# A minibinder against GreB, change by change

The target was the bacterial transcription elongation factor GreB.

Target sequence: MARKNSSQGSNNNSQGQQQHYMTPKGYATLEKELHWLLHDERPKIVEIVSWAAGNGDRSENGDYIYNKKRLREIDCRVRYLTKKLENTTIVDPRSQQNLERVYFGAKVTYIREDEREVTVHLVDVDEADFREGRINWRSPVGIALMKAEEGDVVKVRVDGGIEEIEIIEISYPLEG

Starting binder: MEERIEELLELAKNAKDREEFADYSDQFNEVHTMYFYWPGGGDDEELKEYLLQRLYTIEWRFL

Structure prediction before any mutation:
Amino acid sequence: MARKNSSQGSNNNSQGQQQHYMTPKGYATLEKELHWLLHDERPKIVEIVSWAAGNGDRSENGDYIYNKKRLREIDCRVRYLTKKLENTTIVDPRSQQNLERVYFGAKVTYIREDEREVTVHLVDVDEADFREGRINWRSPVGIALMKAEEGDVVKVRVDGGIEEIEIIEISYPLEG
Amino acid sequence: MEERIEELLELAKNAKDREEFADYSDQFNEVHTMYFYWPGGGDDEELKEYLLQRLYTIEWRFL
Repeated sequence: MARKNSSQGSNNNSQGQQQHYMTPKGYATLEKELHWLLHDERPKIVEIVSWAAGNGDRSENGDYIYNKKRLREIDCRVRYLTKKLENTTIVDPRSQQNLERVYFGAKVTYIREDEREVTVHLVDVDEADFREGRINWRSPVGIALMKAEEGDVVKVRVDGGIEEIEIIEISYPLEG
Repeated sequence: MEERIEELLELAKNAKDREEFADYSDQFNEVHTMYFYWPGGGDDEELKEYLLQRLYTIEWRFL
């Protein structure tokens, strides 16, 4: 994305604001994780820490030390997920079926200069799964593909240079 | 945490195949998130994005 006058050097959004999109499935997955952490995992770890603290010697108790660290990690994750879900706009592919250009949520097939044909699904960073072809829509590939149409040749800009790719197919899959 | 992030980037850079890269990418994402929400990890959005883009430079090799 080209630079905006008032937001240069911050993130991709003007005026320092962050715009977060997620698919419905991805959002639901994070909601489920947050619920599990708050109602299942954290209470379990708190009970273990409380029990281990009651055994006397906290500085030599491996269960106490290990589980206190685990508890801090849970709290970091909970803080992250809470803010993420509060600031996320759900982008539903059912509303994208008439789009002809690449936007968030698009599944795009392109061909590289070495003639490899690759299919990617442009999603949020927290929905990324390299094995499943789900990549961050703000990655260099995602940025290069944004707003392009089938048949376009676009430039992927990565530290190792520039590579042109040709867009073969664009779709918005309903299953996520 | 910075040391672990740099370690994961180096491991991903030296990944021998897509499966190995995917494993390091998953680990990177977990640690990267924790780092920027840990006390003292800060609110440096430029650094946060810079580290992600370093991973994506490596990822491009496997896409």

Every structure and binding outcome described here was predicted by computation, not measured.

## Round 1: D23E and Q53N

Binder Asp23, in helix 2, formed a salt bridge with target Arg131, while Gln53, in helix 3, grazed target Arg138 and Pro140. The binder was modified through D23E and Q53N, and its predicted affinity held steady.

Glu23 only brushed Arg131, and Asn53 made no lasting contact. The bridge may have been dispensable because binder Glu19 and Asp26 also paired with that arginine. The starting sequence remained the working design.

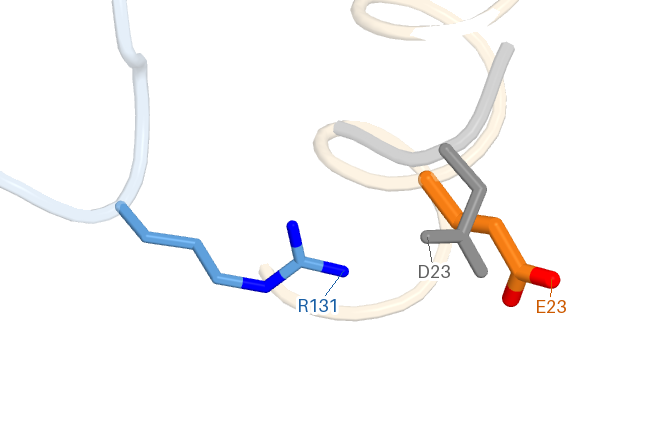
D23E beside target Arg131, with the old side chain in gray, the new one in orange and the target residue in blue. Only one of the repeated predictions is pictured each time, with dashes for its possible hydrogen bonds; the text goes by what most predictions agree on, which may be fewer bonds.

## Round 2: E19D and T57S

Binder Glu19, in helix 2, held target Arg131 through a salt bridge and a backbone hydrogen bond; Thr57, in helix 3, rested against target Val158. The E19D/T57S variant was set against the working design, and its computed binding was indistinguishable.

Asp19 preserved both interactions, suggesting that a shorter acid sufficed. Ser57 only skimmed target Val158 and Asp159. Neither change was kept.

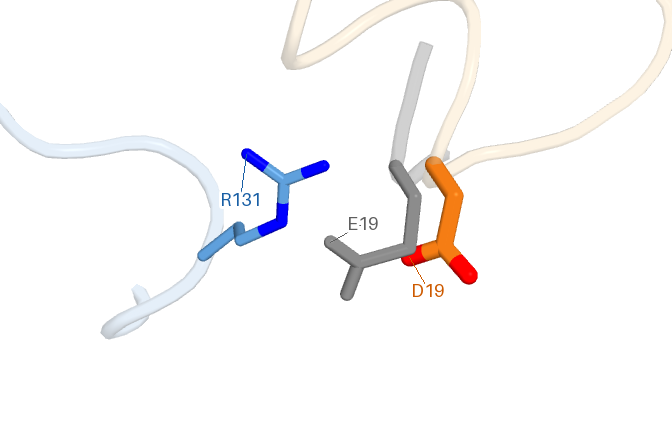
E19D beside target Arg131.

## Round 3: E45M

Binder Glu45, in helix 3, had no persistent contact with the target. As a result of E45M, predicted affinity was neither gained nor lost.

Methionine found no partner either, which probably explained the indifference. Glu45 stayed.

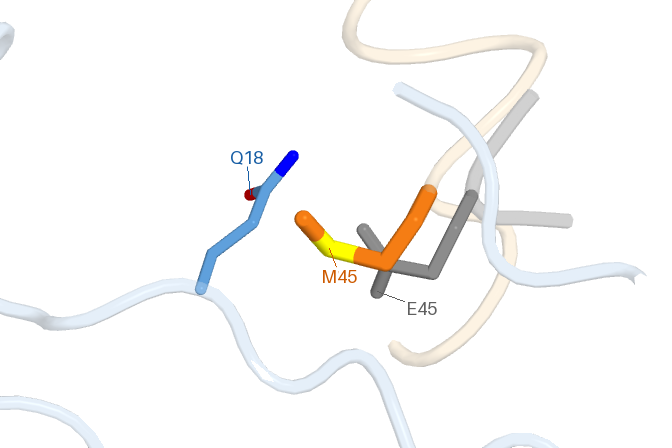
E45M, shown with target Gln18.

## Round 4: W38K and F62H

Binder Trp38, ending helix 2, lay against target Arg72 and Cys76, and Phe62, in helix 3, against target Phe130. In the predictions, the W38K/F62H variant looked like a far worse binder than the working design.

It could not be placed reliably on the target, so its contacts were unknown. Lysine near Arg72 may have been repelled, and histidine offered Phe130 a smaller, more polar ring, but the effects could not be separated. Both changes were dropped.

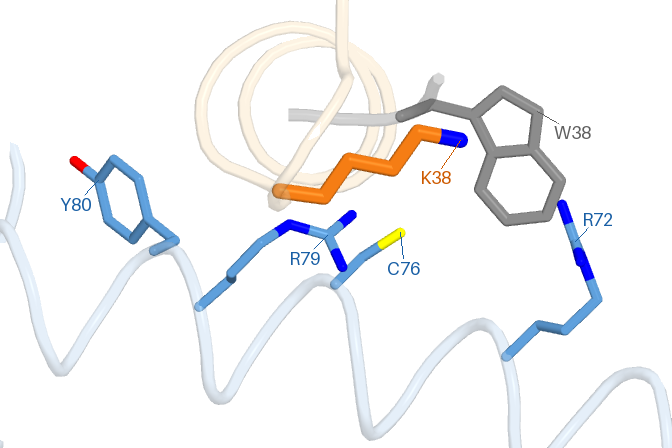
W38K, with the variant overlaid on the earlier design's pose, near target Arg72, Cys76, Arg79 and Tyr80.

## Round 5: E46K and L63D

Binder Glu46, in helix 3, had no stable target partner. The terminal Leu63 nestled against target Phe130 and Ile135 and made backbone hydrogen bonds to Arg112 and Arg116. With E46K and L63D, modelled binding deteriorated relative to the working design.

Asp63 kept the Arg116 bond and added one to target Tyr110, but lost the Arg112 bond and the hydrophobic contacts. Since Lys46 engaged nothing, replacing a nonpolar contact with a charge at position 63 was the likelier cause. The pair was discarded.

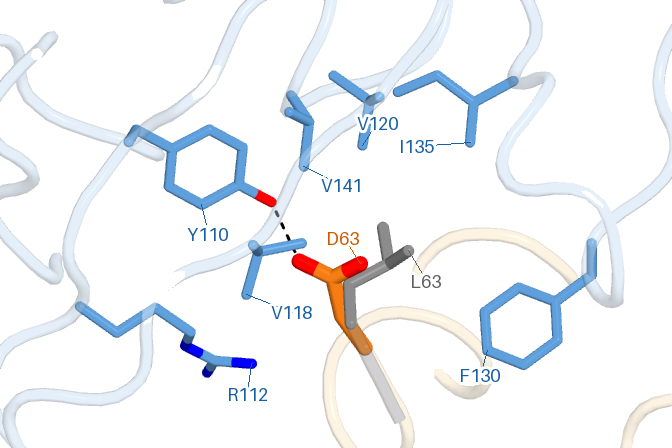
L63D among target Tyr110, Arg112, Phe130 and Ile135.

## Round 6: T57Y

Binder Thr57 touched target Val158. After T57Y, the binder showed parity in predicted affinity with the working design.

The ring spread across target Pro140, Val158 and Asp159, yet covering more surface here apparently added little. Thr57 was retained.

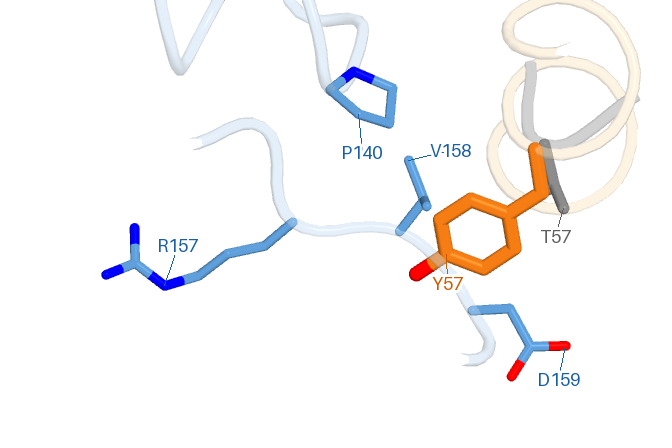
T57Y with target Pro140, Arg157, Val158 and Asp159.

## Round 7: W60Y

Binder Trp60, in helix 3, sat among target Tyr110, Arg112, Val141, Val156, Val158 and Glu163, with a backbone hydrogen bond to Arg112. The binder was modified through W60Y, and its predicted affinity rose.

Tyr60 kept these contacts except Tyr110 and added a hydrogen bond to Glu163, while binder Thr57 came away from Val158. Tyrosine probably suited this mixed pocket by offering a ring to the valines and a hydroxyl to the carboxylate. W60Y entered the working design.

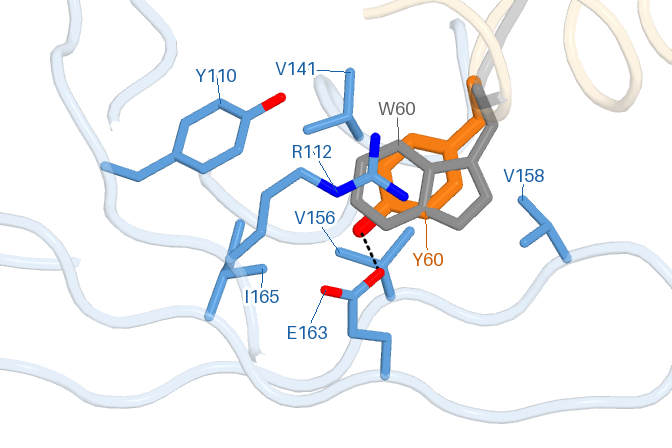
W60Y among target Tyr110, Arg112, Val141, Val156, Val158 and Glu163.

## Round 8: D26S and E59N

Binder Asp26, in helix 2, was salt-bridged to target Arg131, and Glu59, in helix 3, lay against target Phe130. Set against the working design, the D26S/E59N variant proved far inferior in computed binding.

Ser26 lost touch with the target. Asn59 still met Phe130, and binder Tyr37 gained a backbone hydrogen bond to target Arg79. The missing bridge, the shorter side chain at 59, or both could have been responsible. Neither change was adopted.

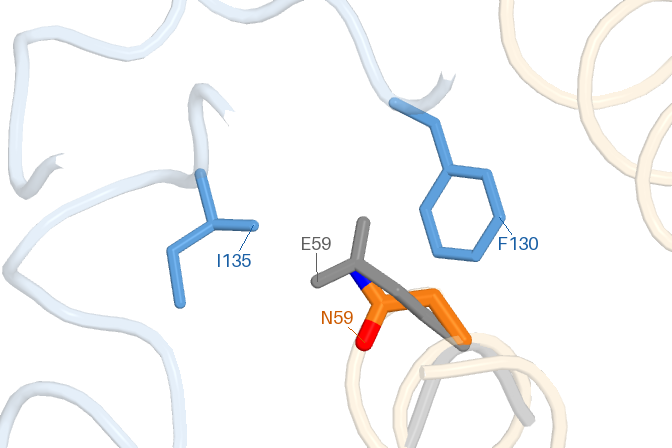
E59N beside target Phe130 and Ile135.

## Round 9: E59V

Binder Glu59, the neighbor of target Phe130, was next changed alone. As a result of E59V, a great deal of predicted affinity was lost.

Val59 still touched Phe130, but nearby contacts shifted. Binder Tyr56 lost its hydrogen bond to target Asn136 and its contact with Pro140, and binder Tyr60 lost its backbone bond to target Arg112. Tyr56 and binder Leu63 newly reached target Ile135 and Val120, respectively. Short, beta-branched valine, less favorable in helices, may have disturbed the seating of helix 3. Glu59 stayed.

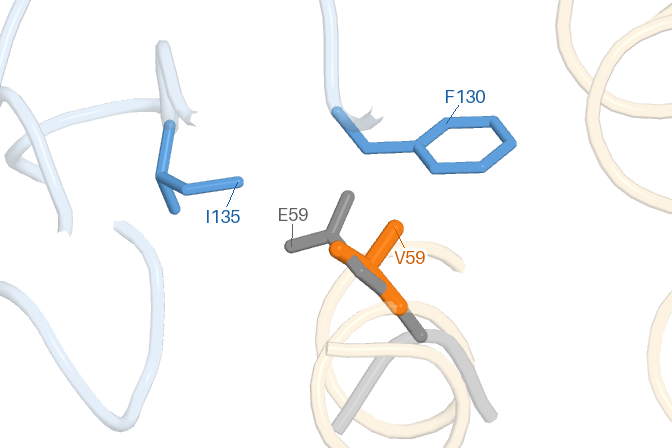
E59V beside target Phe130 and Ile135.

## Round 10: Y37I and Y56H

Binder Tyr37, in helix 2, leaned on target Tyr80. Tyr56, in helix 3, hydrogen-bonded to target Asn136 and also covered Ser139 and Pro140. As modelled, the Y37I/Y56H variant looked like neither a better nor a worse binder than the working design.

Ile37 touched target Cys76 and Tyr80; His56 stayed against Asn136 and Ser139 without the hydrogen bond. Binder Thr33 left Tyr80, but Ala22, Thr57 and Leu63 picked up nonpolar contacts with the target, perhaps offsetting the losses. The changes were not kept.

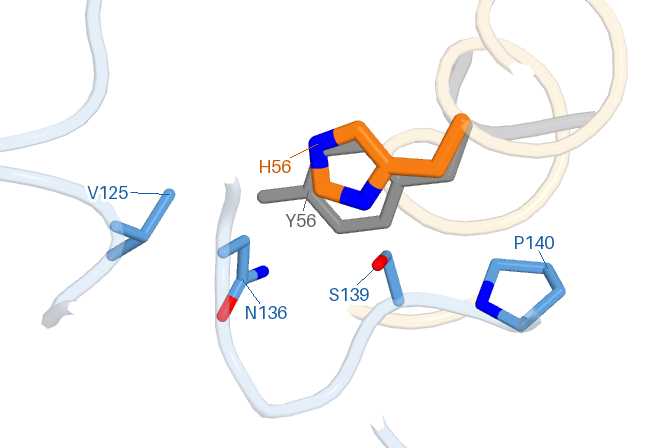
Y56H with target Val125, Asn136, Ser139 and Pro140.

## Round 11: A22Q and L52Y

Binder Ala22, in helix 2, abutted target Arg131, and Leu52, in helix 3, met target Val125. With A22Q and L52Y, predicted binding deteriorated sharply relative to the working design.

Gln22 touched target Phe130 and Arg131 and hydrogen-bonded to the Phe130 backbone, while Tyr52 remained on Val125. Binder Asp23 lost its salt bridge, though that loss had been tolerated in round 1. Crowding by either larger residue seemed plausible, and both were rejected.

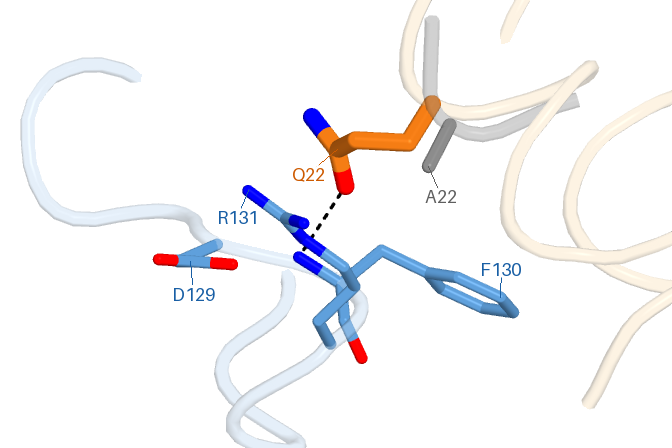
A22Q with target Asp129, Phe130 and Arg131.

## Round 12: L52I and L55M

In binder helix 3, Leu52 contacted target Val125, whereas Leu55 had no regular target partner. After L52I and L55M, the binder showed a loss in predicted affinity.

Ile52 only grazed Val125, and Met55 remained unengaged. Isoleucine's branching may have reduced its reach, although an effect of Met55 within the binder could not be excluded. Both leucines stayed.

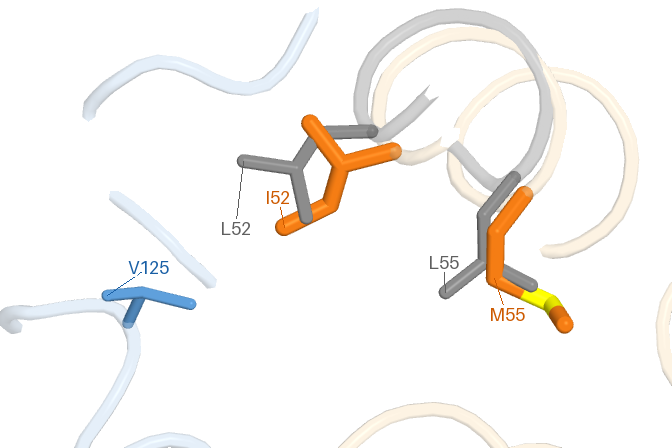
L52I and L55M, shown with target Val125.

## Round 13: E59Q

Binder Glu59 still rested against target Phe130. The binder was modified through E59Q, and its computed affinity held steady.

Gln59 maintained that contact, and binder Thr57 regained target Val158. Alongside the valine and asparagine variants, this suggested that length and shape mattered more than charge here. The working design was unchanged.

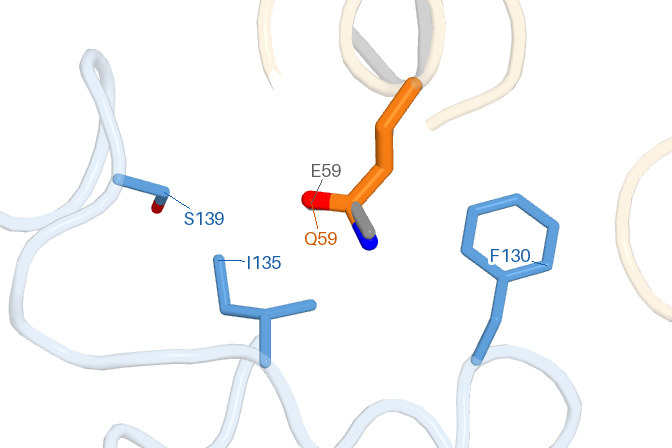
E59Q with target Phe130, Ile135 and Ser139.

## Round 14: E59D and Y60I

Binder Glu59 touched target Phe130, and Tyr60 occupied the valine-lined pocket, bonding to target Arg112 and Glu163. The E59D/Y60I variant was set against the working design, and its predicted binding was far inferior.

Asp59 still met Phe130, but Ile60 kept only the valine contacts. Binder Thr33, Trp38 and Thr57 also parted from target Tyr80, Cys76 and Asp159, respectively. Hydrophobic bulk alone may not have satisfied the pocket, though shortening residue 59 was also suspect. Both changes were dropped.

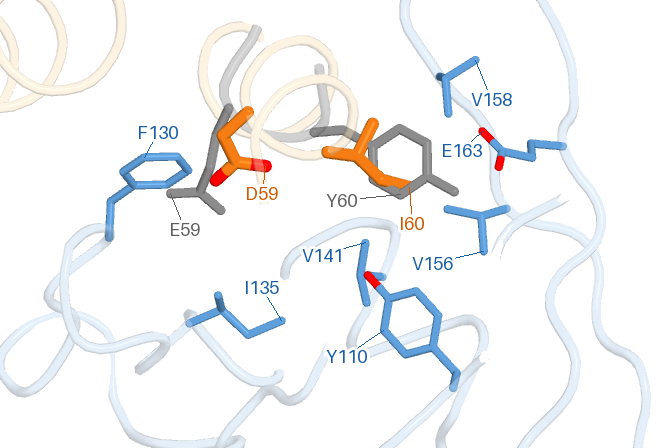
Y60I and E59D with target Phe130, Val141, Val156, Val158 and Glu163.

## Round 15: W38Y and Y56D

Binder Trp38 lay along target Arg72, Glu73 and Cys76; binder Tyr56 covered target Asn136, Ser139 and Pro140. As a result of W38Y and Y56D, modelled affinity was lost.

Tyr38 reached only Glu73. Asp56 preserved the hydrogen bond to Asn136 but packed only against Ser139, and binder Gln53 lost its bond to the target's Arg138 backbone. Reduced aromatic surface at either site was a likely cause. The variant was set aside.

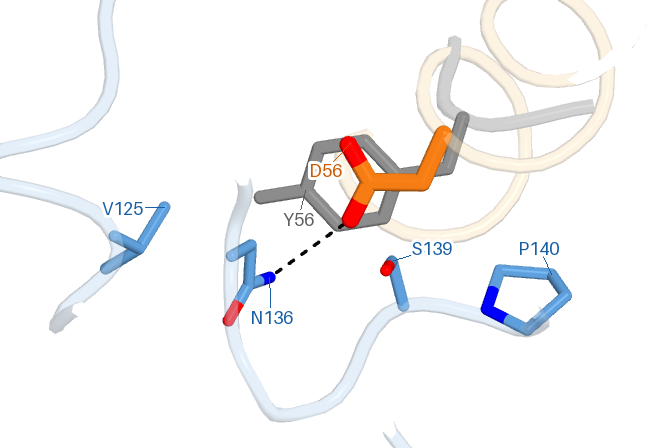
Y56D with target Val125, Asn136, Ser139 and Pro140.

## Round 16: E2I and Y37M

Binder Glu2, in helix 1, made no sustained target contact, and Tyr37 leaned on target Tyr80. In the predictions, the E2I/Y37M variant looked like a better binder than the working design.

Met37 lay against target Cys76 and Arg77 instead. Binder Ala22 gained target Phe130, while binder Thr33 left Tyr80. Flexible methionine may have fitted the target helix well, or Ile2, still out of contact, may have acted indirectly. Both changes were carried forward.

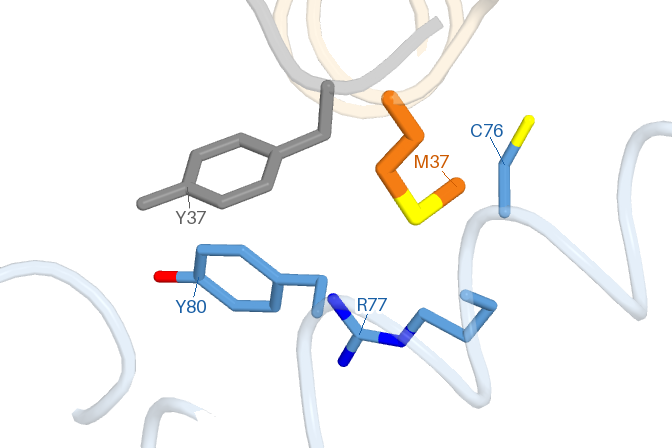
Y37M with target Cys76, Arg77 and Tyr80.

## Round 17: M37Y and P39A

Binder Met37 touched target Cys76 and Arg77, and Pro39, in the loop after helix 2, also touched Cys76. With M37Y and P39A, predicted binding improved relative to the working design.

Tyr37 returned to target Tyr80, and Ala39 had no lasting contact. Binder Trp38 left target Arg72 and gained Leu37, Ile74 and Arg77 on the target, while binder Met34 lost target Glu73. Removing the rigid proline may have let the tryptophan settle into a more hydrophobic site, although P39A was never tested alone. Both changes were kept.

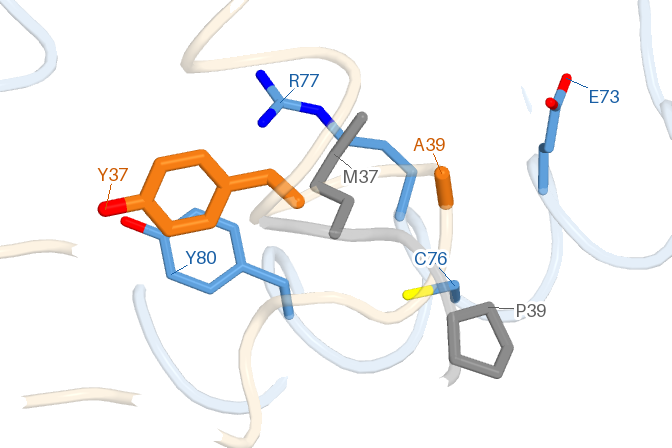
M37Y and P39A with target Glu73, Cys76, Arg77 and Tyr80.

## Round 18: E19S and E46S

Binder Glu19 formed a salt bridge with target Arg131, while binder Glu46 had no steady partner. After E19S and E46S, the binder showed parity in computed affinity with the working design.

Ser19 merely brushed Arg131, and Ser46 stayed unengaged. Binder Asp23 and Asp26 probably supplied enough negative charge. Neither change was retained.

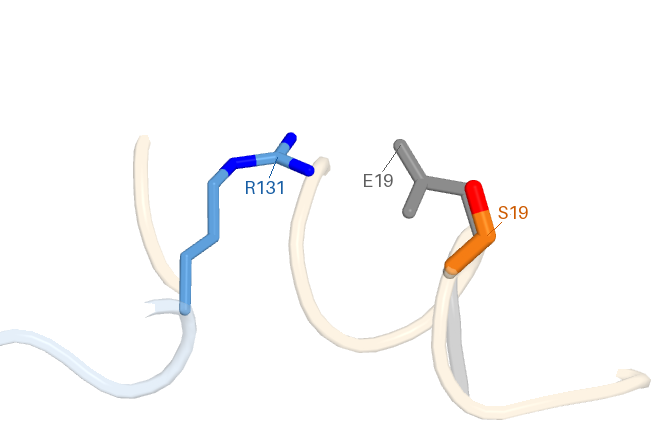
E19S beside target Arg131.

## Round 19: H32F and T57S

Binder His32, in helix 2, had no consistent target contact, and Thr57 rested on target Asp159. The binder was modified through H32F and T57S, and its predicted affinity held steady.

Phe32 found no partner. Ser57 hydrogen-bonded to the Asp159 backbone, and binder Tyr56 gained target Pro140. Position 57 again appeared permissive, and the working design stood.

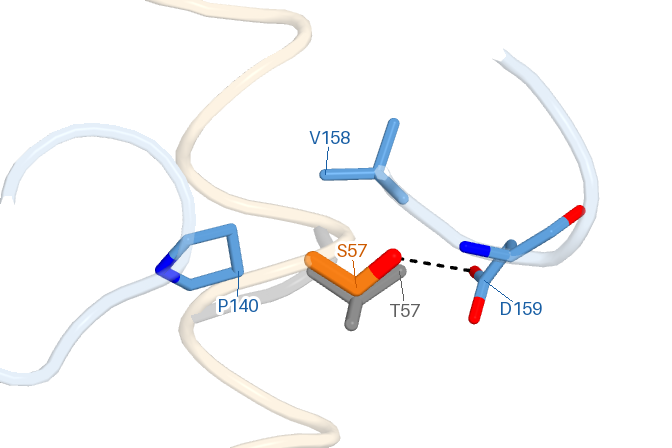
T57S with target Pro140, Val158 and Asp159.

## The final design and what GreB wants

The best design came from round 17. It carried E2I, P39A and W60Y and was predicted to bind far better than the start, with a confidently modelled interface.

Final binder: MIERIEELLELAKNAKDREEFADYSDQFNEVHTMYFYWAGGGDDEELKEYLLQRLYTIEYRFL

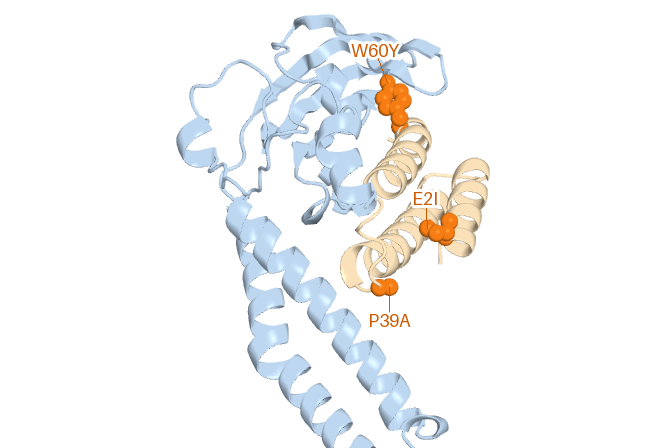
The final complex, with the target in pale blue, the binder in pale orange and side chains differing from the start as orange spheres.

The predictions favored tyrosine at binder position 60, with its ring against target Val141, Val156 and Val158 and a hydrogen bond to Glu163. This was the only gain traced to a single change. Around target Phe130, they favored a binder surface of Arg18, Phe21, a small Ala22, Phe62 and a nonpolar Leu63, plus a long glutamate or glutamine at 59. Target Arg131 was met by acids at binder positions 19, 23 and 26; the bridge from either 19 or 23 appeared expendable, whereas Asp26 was removed only in a variant that fared far worse.

Paired changes pointed more tentatively to tryptophan at binder position 38 followed by alanine, leucine at 52 and a ring at 56. Positions 37 and 57 accepted varied side chains. The predictions argued most directly against valine at 59, and less certainly against other short residues there, isoleucine at 60, aspartate at 56 or 63, smaller residues at 38, and extra bulk at 22 or 52.